Reshaping a minibinder for an Agricanvirus structural protein

The target is a virion structural protein from Agricanvirus, or possibly one domain of it: MLQRILQKTANEIIVEPFNAAFGANLKAANFELKDVKPLTTGAKDTTATLSVIDTTSGYTGERPITYDRLDATELFYGVPKFFPMGSADIDEYSVVGMMALRYGLKLDINHIANVAITAGKAVVTFADSSPIIKGAVQFDFYDEAIDLAELIADPDIGVLDMPERTEKPNVTYYTYAHDMTFCKSFVPDMPVGSLATQQLADAVASITGDPWVVAEGTTTEYNLAGAELVYNGNTTTANAQGYPVNNDYAMVALFKLTDLCNNFSGLLMVNMN

The starting design is a 65-residue minibinder: MKFPKLLKIEKVENEDGNNVRILTFKDLDDEDGNTELYLIVIPTDDGIEIFLVIIDDDGVRIIEL

Predicted structure:
Amino acid sequence: MLQRILQKTANEIIVEPFNAAFGANLKAANFELKDVKPLTTGAKDTTATLSVIDTTSGYTGERPITYDRLDATELFYGVPKFFPMGSADIDEYSVVGMMALRYGLKLDINHIANVAITAGKAVVTFADSSPIIKGAVQFDFYDEAIDLAELIADPDIGVLDMPERTEKPNVTYYTYAHDMTFCKSFVPDMPVGSLATQQLADAVASITGDPWVVAEGTTTEYNLAGAELVYNGNTTTANAQGYPVNNDYAMVALFKLTDLCNNFSGLLMVNMN
Amino acid sequence: MKFPKLLKIEKVENEDGNNVRILTFKDLDDEDGNTELYLIVIPTDDGIEIFLVIIDDDGVRIIEL
């Protein structure tokens, strides 16, 4: 979710729900957003004017829209928000650069109202004119070691990794918790033991914003080459067989990643309803 | 991999009057010190251009973020 939002423009994020709501076929390049502002009354927190700028779209004119922006606290929940630094003097542009480097940030800095810097901290507040993100997020900058008491609220670190076993898959963590119901048209039909396809890589890339590919014979950050389907079915049965699953979804497919995938190990989870 | 340690920020004005930031990083996993990492942040009238510059034994790579 975080990379999917931060690696896209505001238009790329808005156009899909706009088209669904109005039965339209607009593209991100066909329009601009004007007069983005918060609402204090009604069911939605934000209003904007969607204005067509490319008449080859088959559309013209403009339309007011209302929606809820994403809260920065929720968007960055569970994401590491601390950076190692030496004796550097941070400022607003350096903080934005650090965000872009770590998270992938495509949103215009003009949508950031303030970067408030105090000793070792930067609070980024999004503007009222921000089309997608509202609220604020804090980043911590440190030169020395972090005191674990400041970092760790829950002492339960989960399950330690087991060496690969010949009788059971090595299951150490989930790669994603995204809703992948879009894959329901083809993933449930895949037999156990089959390999991940470019179709799956394209679907996962679209949903997560990560550049998944099937790149045989080479190691890359997001590589499904050789990933074997080890479970495909309902979540209750997966649970009973000892697979880690997300019980919020009815179905799951689990693909065992190979060493050709540099950024992830273990099982890729495809959650579907 | 660990997020690299920020060592230095240089603040320069380019020929177009933009307030450029050049961030120098230390790669904490680079024991030999052979890798140089920079981030160039260029605020312009149209938004912000951000470039990651990697200099290592394989040469120079520039990645627009």
């Amino acid at each position: 979710m975080l990379q999917r939002i931060l690696q896209k423009t505001a238009n790329e994020i808005i156009v899909e729900p706009f088209n669904a709501a109005f039965g339209a076929n607009l593209k991100a390049a066909n329009f601009e957003l004007k007069d983005v502002k918060p609402l204090t009354t009604g069911a939605k927190d934000t209003t904007a004017t969607l204005s067509v700028i490319d008449t080859t779209s088959g559309y013209t004119g403009e339309r007011p829209i209302t929606y809820d922006r994403l809260d920065a606290t929720e968007l960055f929940y569970g994401v590491p928000k601390f950076f190692p630094m030496g004796s550097a003097d941070i400022d607003e542009y350096s903080v934005v650069g650090m965000m872009a480097l770590r998270y992938g940030l495509k949103l215009d800095i003009n949508h950031i109202a303030n970067v408030a810097i105090t000793a070792g901290k930067a609070v980024v507040t999004f503007a009222d004119s921000s089309p997608i993100i509202k609220g604020a997020v804090q980043f911590d900058f440190y030169d020395e070691a972090i005191d674990l008491a400041e970092l760790i609220a829950d002492p339960d670190i989960g399950v330690l990794d087991m060496p690969e076993r010949t009788e059971k898959p090595n299951v150490t963590y989930y790669t994603y918790a995204h809703d992948m119901t879009f894959c329901k048209s083809f993933v449930p039909d895949m037999p156990v033991g089959s390999l991940a396809t470019q179709q799956l890589a394209d679907a996962v890339a679209s949903i997560t914003g990560d550049p998944w590919v099937v790149a045989e014979g080479t190691t890359t950050e997001y590589n499904l080459a050789g990933a074997e389907l080890v479970y495909n079915g309902n979540t209750t049965t997966a649970n009973a067989q000892g697979y880690p699953v997300n019980n919020d979804y009815a179905m799951v497919a689990l693909f065992k990643l190979t060493d050709l995938c540099n950024n992830f190990s273990g099982l890729l989870m495809v959650n579907m309803n | 991999m660990k997020f690299p340690k920020l060592l230095k920020i240089e603040k320069v004005e380019n020929e177009d009057g933009n307030n450029v930031r050049i961030l120098t990083f230390k790669d904490l996993d680079d024991e030999d010190g052979n890798t140089e990492l920079y981030l160039i942040v260029i605020p312009t009238d149209d938004g912000i251009e951000i470039f990651l510059v990697i200099i290592d034994d394989d040469g120079v790579r520039i990645i627009e973020l």

The site centers on a target helix that presents Y93, S94, G97, M98, A100 and L101, with a strand (P84, M85) and a loop (G86 to D91) alongside. The binder lays a four-stranded sheet over the helix, while its L6 makes backbone hydrogen bonds with target P84 and G86, and its K11 and R21 form salt bridges with target D91. Throughout, residues numbered up to 65 are the binder's, and higher numbers are the target's.

All structures and binding effects here are model predictions, so experiments might show something different. Each candidate is compared with the working design, the best one so far, which begins as the starting sequence.

Do L7F, K11E and I48V together weaken or strengthen the binder's predicted grip?

Result: They weaken it greatly, and the model cannot place the binder reliably. K11E puts a negative charge where lysine paired with target D91, so repulsion is a plausible cause. But I48V also shortens a contact with I109, and L7F adds bulk near A88. The starting design stays.

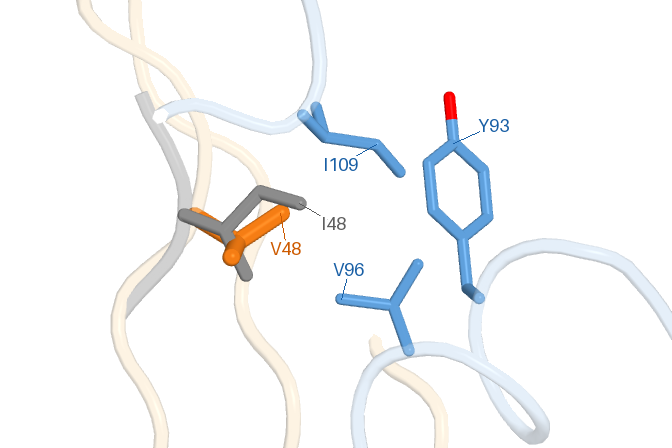
I48V, overlaid on the earlier pose, near target Y93, V96 and I109, with the old side chain gray, the new one orange and target residues blue. Throughout, dashed lines are the polar contacts of just the one model drawn; a bond that most other predictions lack is treated as absent in the text.

Is predicted binding enhanced by K2R, F25I and L39T?

Result: Yes, greatly. In the binder's second strand, I25 keeps phenylalanine's contacts with target M98 and L101, while T39 in the third stays against G97 and releases L101. At the N-terminus, R2 gains a backbone hydrogen bond to R102, M1 rests on L101 and bonds to its backbone, and P4 reaches M98. F3 loses F83 and L101, and K5 loses its salt bridge to D143.

Smaller side chains may let the binder settle differently against the helix, though no single replacement can claim the credit. All three enter the working design.

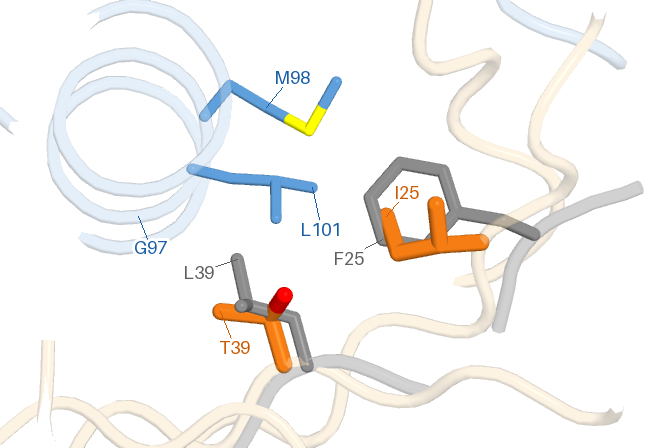
F25I and L39T beside target G97, M98 and L101.

True or false: I9V with E31P would cost the binder some predicted binding.

Result: False; it gains. In the first strand, I9 touched target A88, D89, I90 and S94, whereas valine keeps only S94. Position 31 makes no lasting target contact either way. The contacts don't explain the gain, though proline might stiffen its loop. Both replacements carry forward.

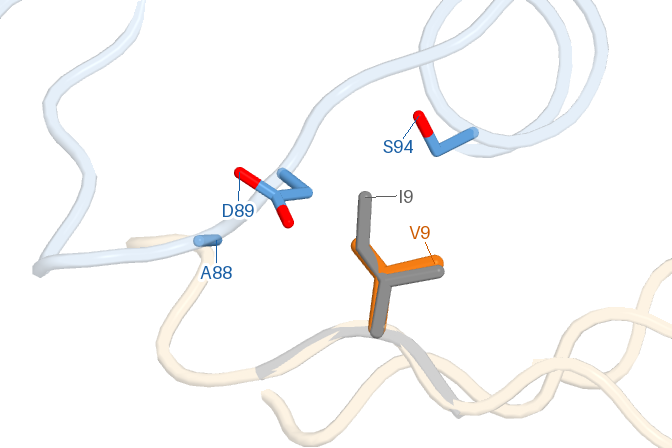
I9V near target A88, D89 and S94, with the old binder overlaid on the new pose.

Quick check on P4I, R21N and V41Q: gain, loss or wash?

Result: A large predicted loss, with no dependable binding position. P4 sat against target M98, L101 and R102, and both R21 and V41 leaned on Y93. Asparagine cannot replace arginine's salt bridge to D91, and glutamine makes a nonpolar contact polar, so either could contribute. The working design stays.

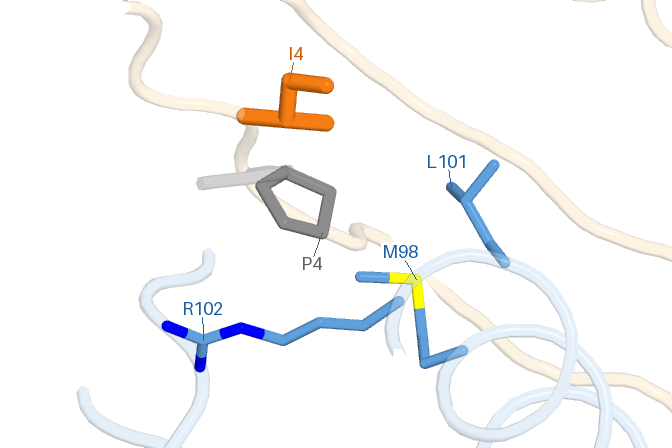
P4I, overlaid on the earlier pose, near target M98, L101 and R102.

Would I25R and G47S loosen or tighten the modelled grip?

Result: They loosen it sharply, leaving the binder's placement uncertain. I25 covered target M98 and L101, a greasy patch where burying arginine's charge is likely costly. G47 only grazed N110, though losing glycine could also strain the binder's backbone. Neither replacement is kept.

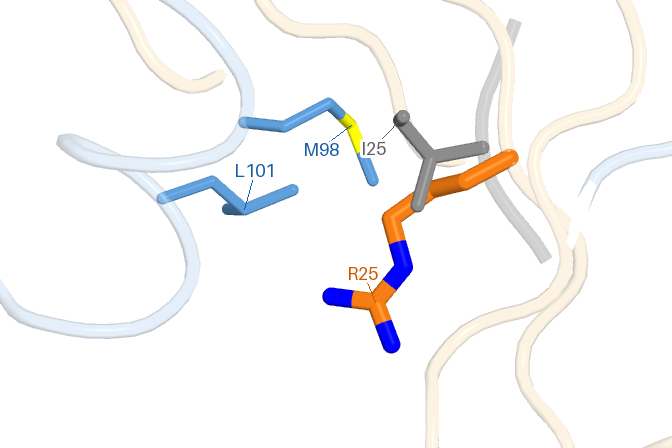
I25R, overlaid on the earlier pose, near target M98 and L101.

Does the candidate with R2Y and V9M bind better in the model?

Result: No, much worse. Y2 rests on target L101 in place of arginine's backbone bond to R102, and M1 loses its hold on L101 entirely. M9 shifts from S94 to I90. The new contacts, including those of F3 with P84 and R102, apparently fail to compensate, and the candidate is dropped.

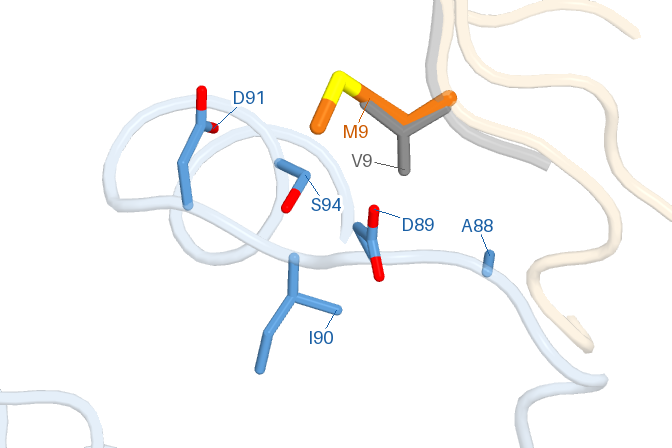
V9M among target A88, D89, I90, D91 and S94.

True or false: L6H, L23R and L65V would reduce predicted binding.

Result: True, by a wide margin, and no convincing complex emerges. The L6 side chain nestled against target M85, A88 and M98, and L23 lay across S94, G97 and M98. Histidine and arginine probably suit these nonpolar seats poorly, while valine shortens the C-terminal contact with A100 and L101. The working design stands.

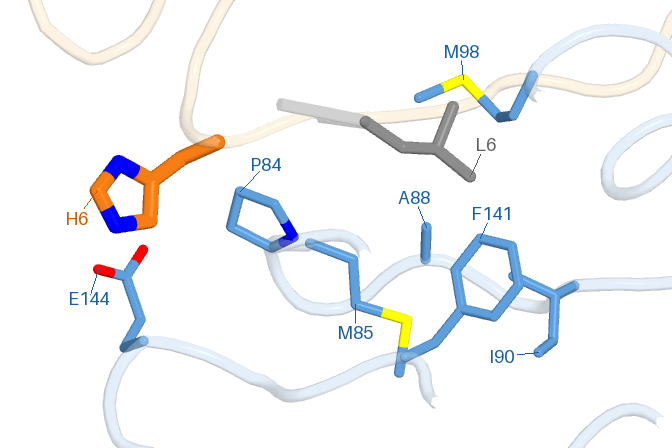
L6H, overlaid on the earlier pose, near target P84, M85, A88 and M98.

Where do L23S, V41F and L65P land: gain, loss or wash?

Result: A heavy predicted loss, without a trustworthy pose. Serine removes most of the side chain that covered the target helix at position 23, phenylalanine may crowd Y93, and proline gives up leucine's reach toward A100 and L101. Their effects cannot be separated, and none is kept.

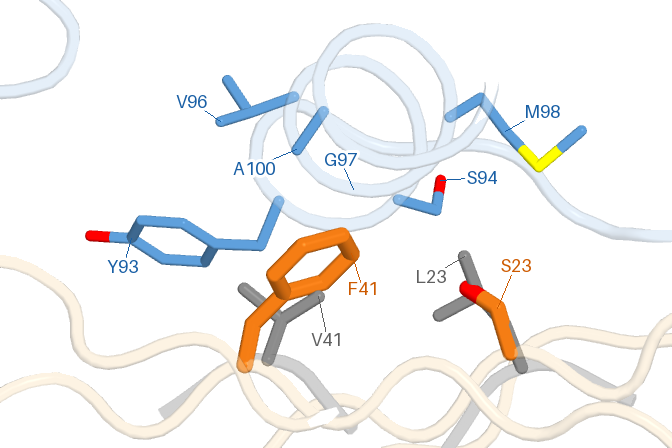
L23S and V41F, overlaid on the earlier pose, near target Y93, S94, G97 and M98.

Is the computed grip weaker or stronger with K5W, L6T and D46K?

Result: Much weaker, and the model finds no reliable fit. K5 and L6 ran along target P84 and M85, where tryptophan adds bulk and threonine offers less nonpolar surface than leucine. That may upset the backbone pairing, although the charge reversal at D46, a loop residue without steady target contact, could matter too. The candidate is set aside.

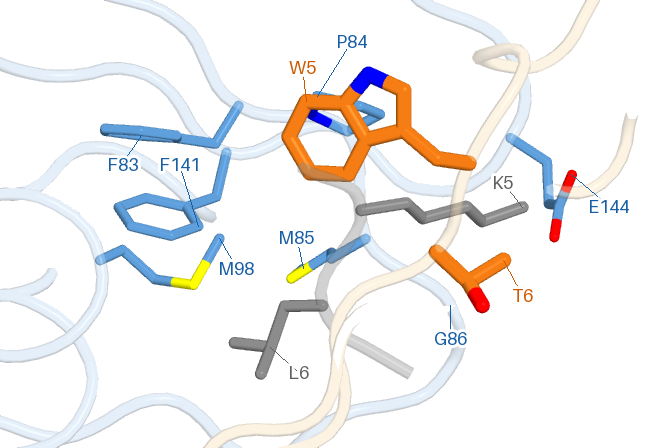
K5W and L6T, overlaid on the earlier pose, near target P84, M85, G86 and M98.

Do K5Q and L23K enhance predicted binding?

Result: No, it falls steeply, and the pose is in doubt. Glutamine removes the charge from the side chain beside target P84 and M85, while lysine brings a charge against G97 and M98. Arginine, serine and lysine at binder position 23 have all appeared in poor candidates, suggesting a need for nonpolar bulk, though none was tried alone. The working design holds.

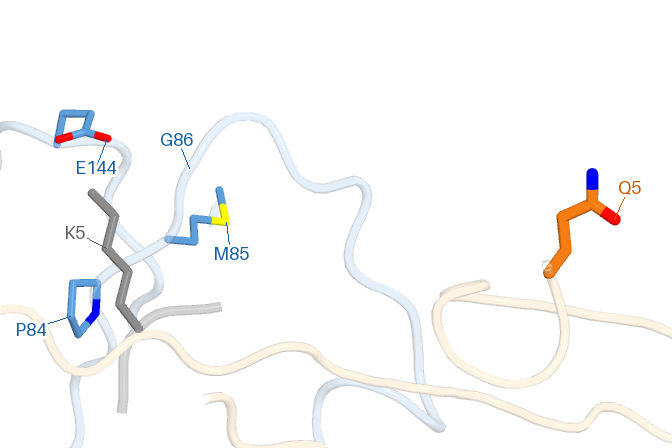
K5Q, overlaid on the earlier pose, near target P84, M85, G86 and E144.

True or false: R2L with V9L would give up some modelled binding.

Result: True, though the drop is moderate. L9 keeps target S94 and adds I90 and D91, and F3 picks up F82, P84 and R102. However, L2 trades the backbone bond to R102 for contact with L101, and M1 lets go of L101. As with R2Y and V9M, added packing may not repay the lost N-terminal bonds. Neither replacement stays.

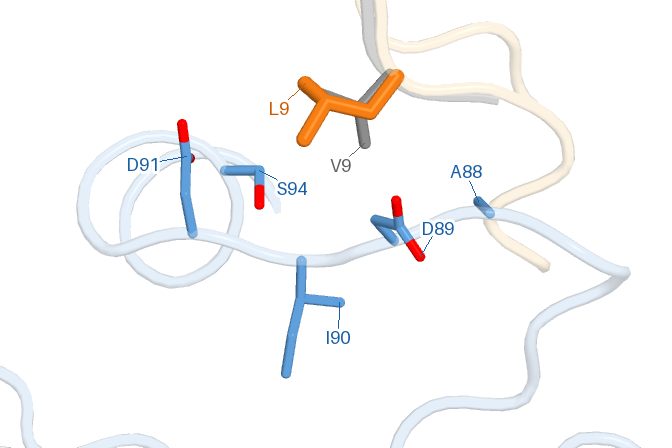
V9L among target A88, D89, I90, D91 and S94.

Gain, loss or wash for K5Y and I25M?

Result: A large computed loss. Y5 keeps target P84 and M85, reaches G86, and hydrogen-bonds to the backbone of M85 and G86. Yet M25 holds L101 without M98, P4 slips off M98 and R102, and M1 loses its backbone bond to L101. The weaker hold on the helix seems to outweigh the new bonds, and the candidate is discarded.

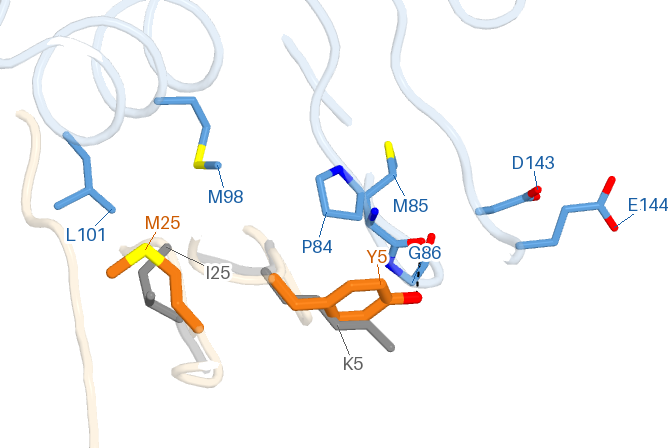
K5Y and I25M near target P84, M85, G86, M98 and L101.

Do L28F and I48T strengthen or weaken the predicted hold?

Result: They weaken it considerably. In a binder loop, F28 meets target P84 more fully than leucine did. In the fourth strand, T48 touches and hydrogen-bonds to D108 and I109, giving up isoleucine's contact with Y93 and its backbone bond to N110. Uncovering Y93 may be the cost, but the contacts leave the size of the drop unexplained. The working design remains.

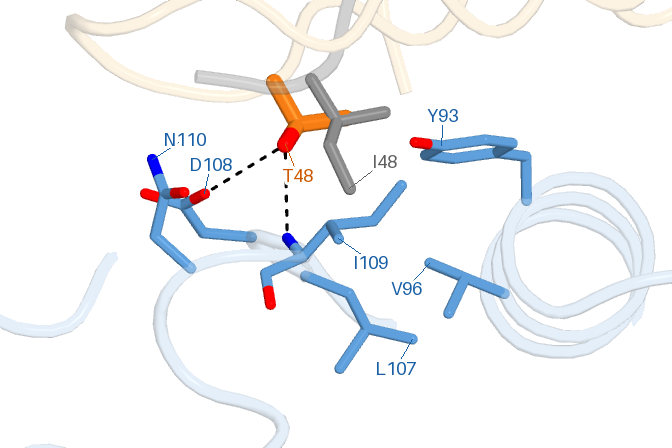
I48T near target Y93, D108, I109 and N110.

Is modelled binding improved by R2N, L6V and L52V?

Result: No, it is greatly diminished. N2 preserves the backbone bond to target R102, but V6 loses A88 and the bond to G86, and V52 only brushes L101. M1's bond to L101 also goes, along with K5's contact with M85 and L23's with G97. Valine appears too short for one or both leucine positions, and nothing carries forward.

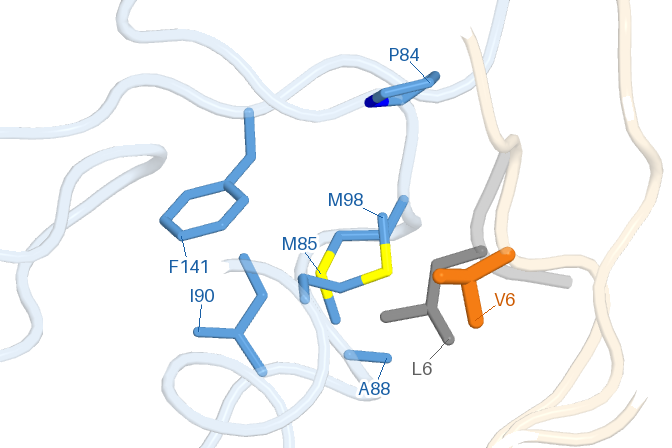
L6V near target P84, M85, A88 and M98.

True or false: M1E, R2Y and L6W would lower predicted binding.

Result: True, severely, and the binder's position becomes unclear. Glutamate puts a charge where M1 rested on target L101, tyrosine replaces the arginine whose backbone bonded to R102, and tryptophan may overfill the space between M85, A88 and M98. The working design is unchanged.

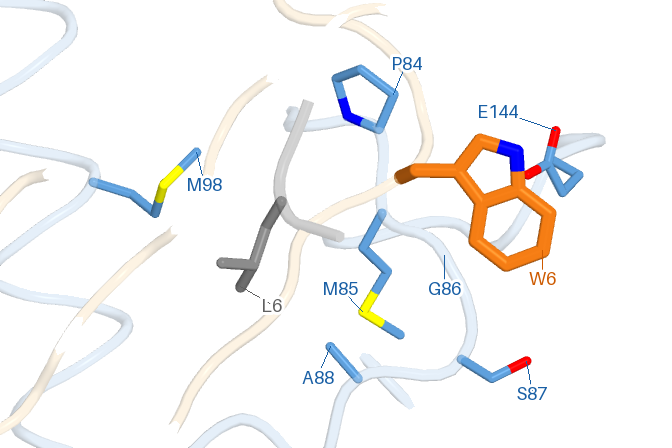
L6W, overlaid on the earlier pose, near target P84, M85, A88 and M98.

And V9E with L28K: gain, loss or wash?

Result: A major predicted loss, with no credible docked arrangement. V9 touched target S94, close to acidic D89 and D91, which could repel glutamate. L28 only skimmed P84, so its contacts say little about the effect of lysine. Both replacements are left behind.

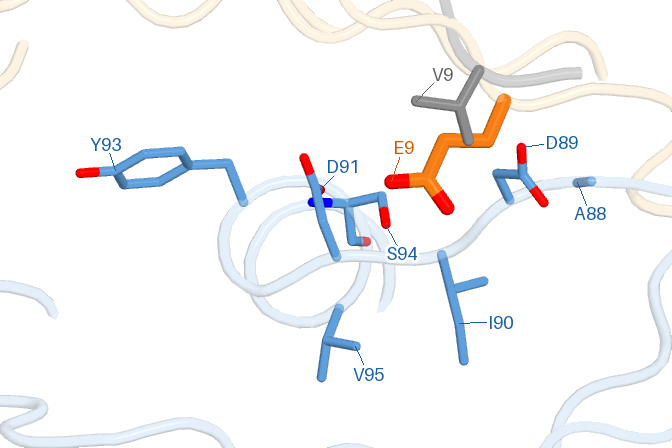
V9E, overlaid on the earlier pose, near target D89, D91 and S94.

Will M1L and L6I weaken or strengthen the computed grip?

Result: They weaken it markedly. I6 keeps the backbone bonds to target P84 and G86 but loses A88, and L1 touches L101 without bonding to it. R2's bond to R102 disappears, and L23 lifts off G97 and M98. Even similar nonpolar side chains seem able to shift the sheet on the helix. The candidate is not adopted.

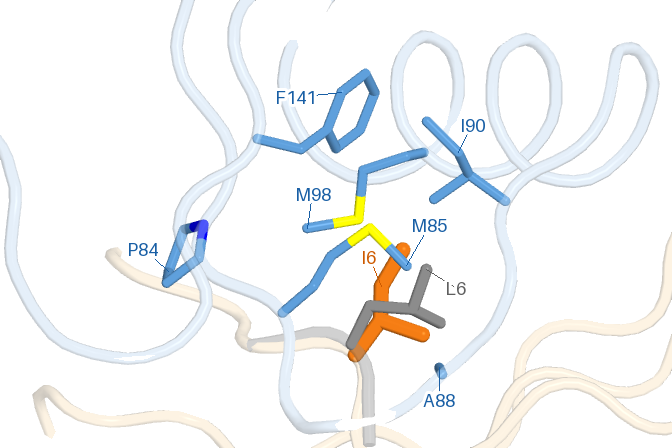
L6I near target P84, M85, A88 and M98.

Does predicted binding benefit from F3L, K5E and I25Q?

Result: No, it drops sharply, and the model cannot settle on a pose. F3 had only a glancing contact with target R102. Glutamate reverses the charge beside P84 and M85, near acidic E144, and glutamine brings a polar group to M98 and L101. Either mismatch could contribute, and the working design stays.

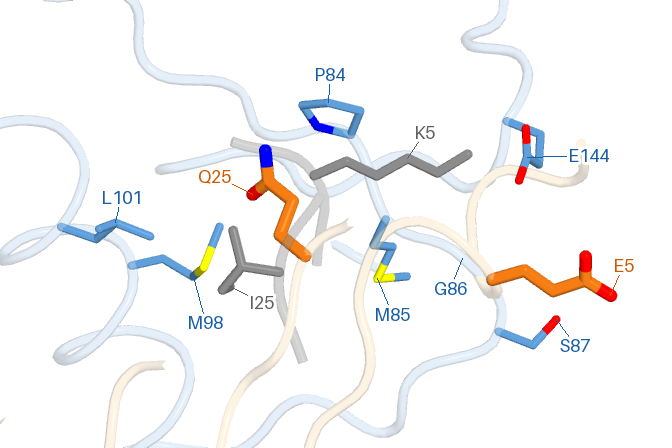
I25Q and K5E, overlaid on the earlier pose, near target P84, M85, M98, L101 and E144.

The best design overall carries K2R, I9V, F25I, E31P and L39T. Its modelled interface is confident, and it is predicted to bind far better than the start: MRFPKLLKVEKVENEDGNNVRILTIKDLDDPDGNTELYTIVIPTDDGIEIFLVIIDDDGVRIIEL

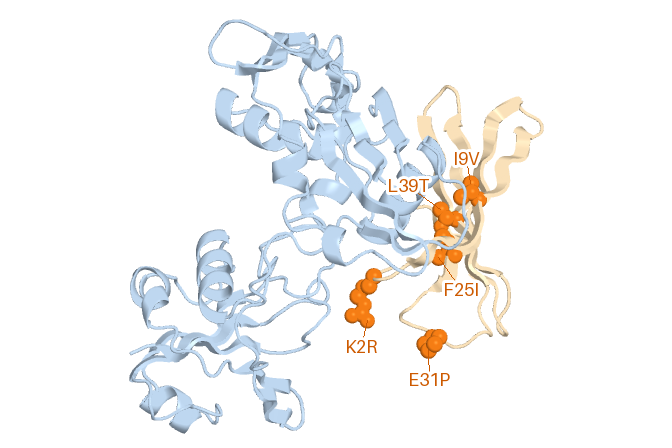
The final complex, with the target pale blue, the binder pale orange and side chains that differ from the start as orange spheres.

What does this target want from a binder? Every candidate combined replacements, so preferences at single positions are inferences. The predictions favor a close, mostly nonpolar cover for the target helix: L23 and I25 over M98, L52 and L65 against L101, a small T39 over G97, and V41, P43 and I48 around Y93. At the edges, they favor M1, R2 and P4 seated at target L101 and R102, K5 and L6 along the P84 to G86 backbone, a compact V9 at S94, and positive K11 and R21 facing D91.

They disfavor charged or polar side chains at binder positions 23 and 25, acidic ones facing the target's D89 and D91, and every alternative tried to leucine at position 6. Above all, the predictions favor preserving the backbone hydrogen bonds and the fit against the helix over collecting extra contacts around the rim.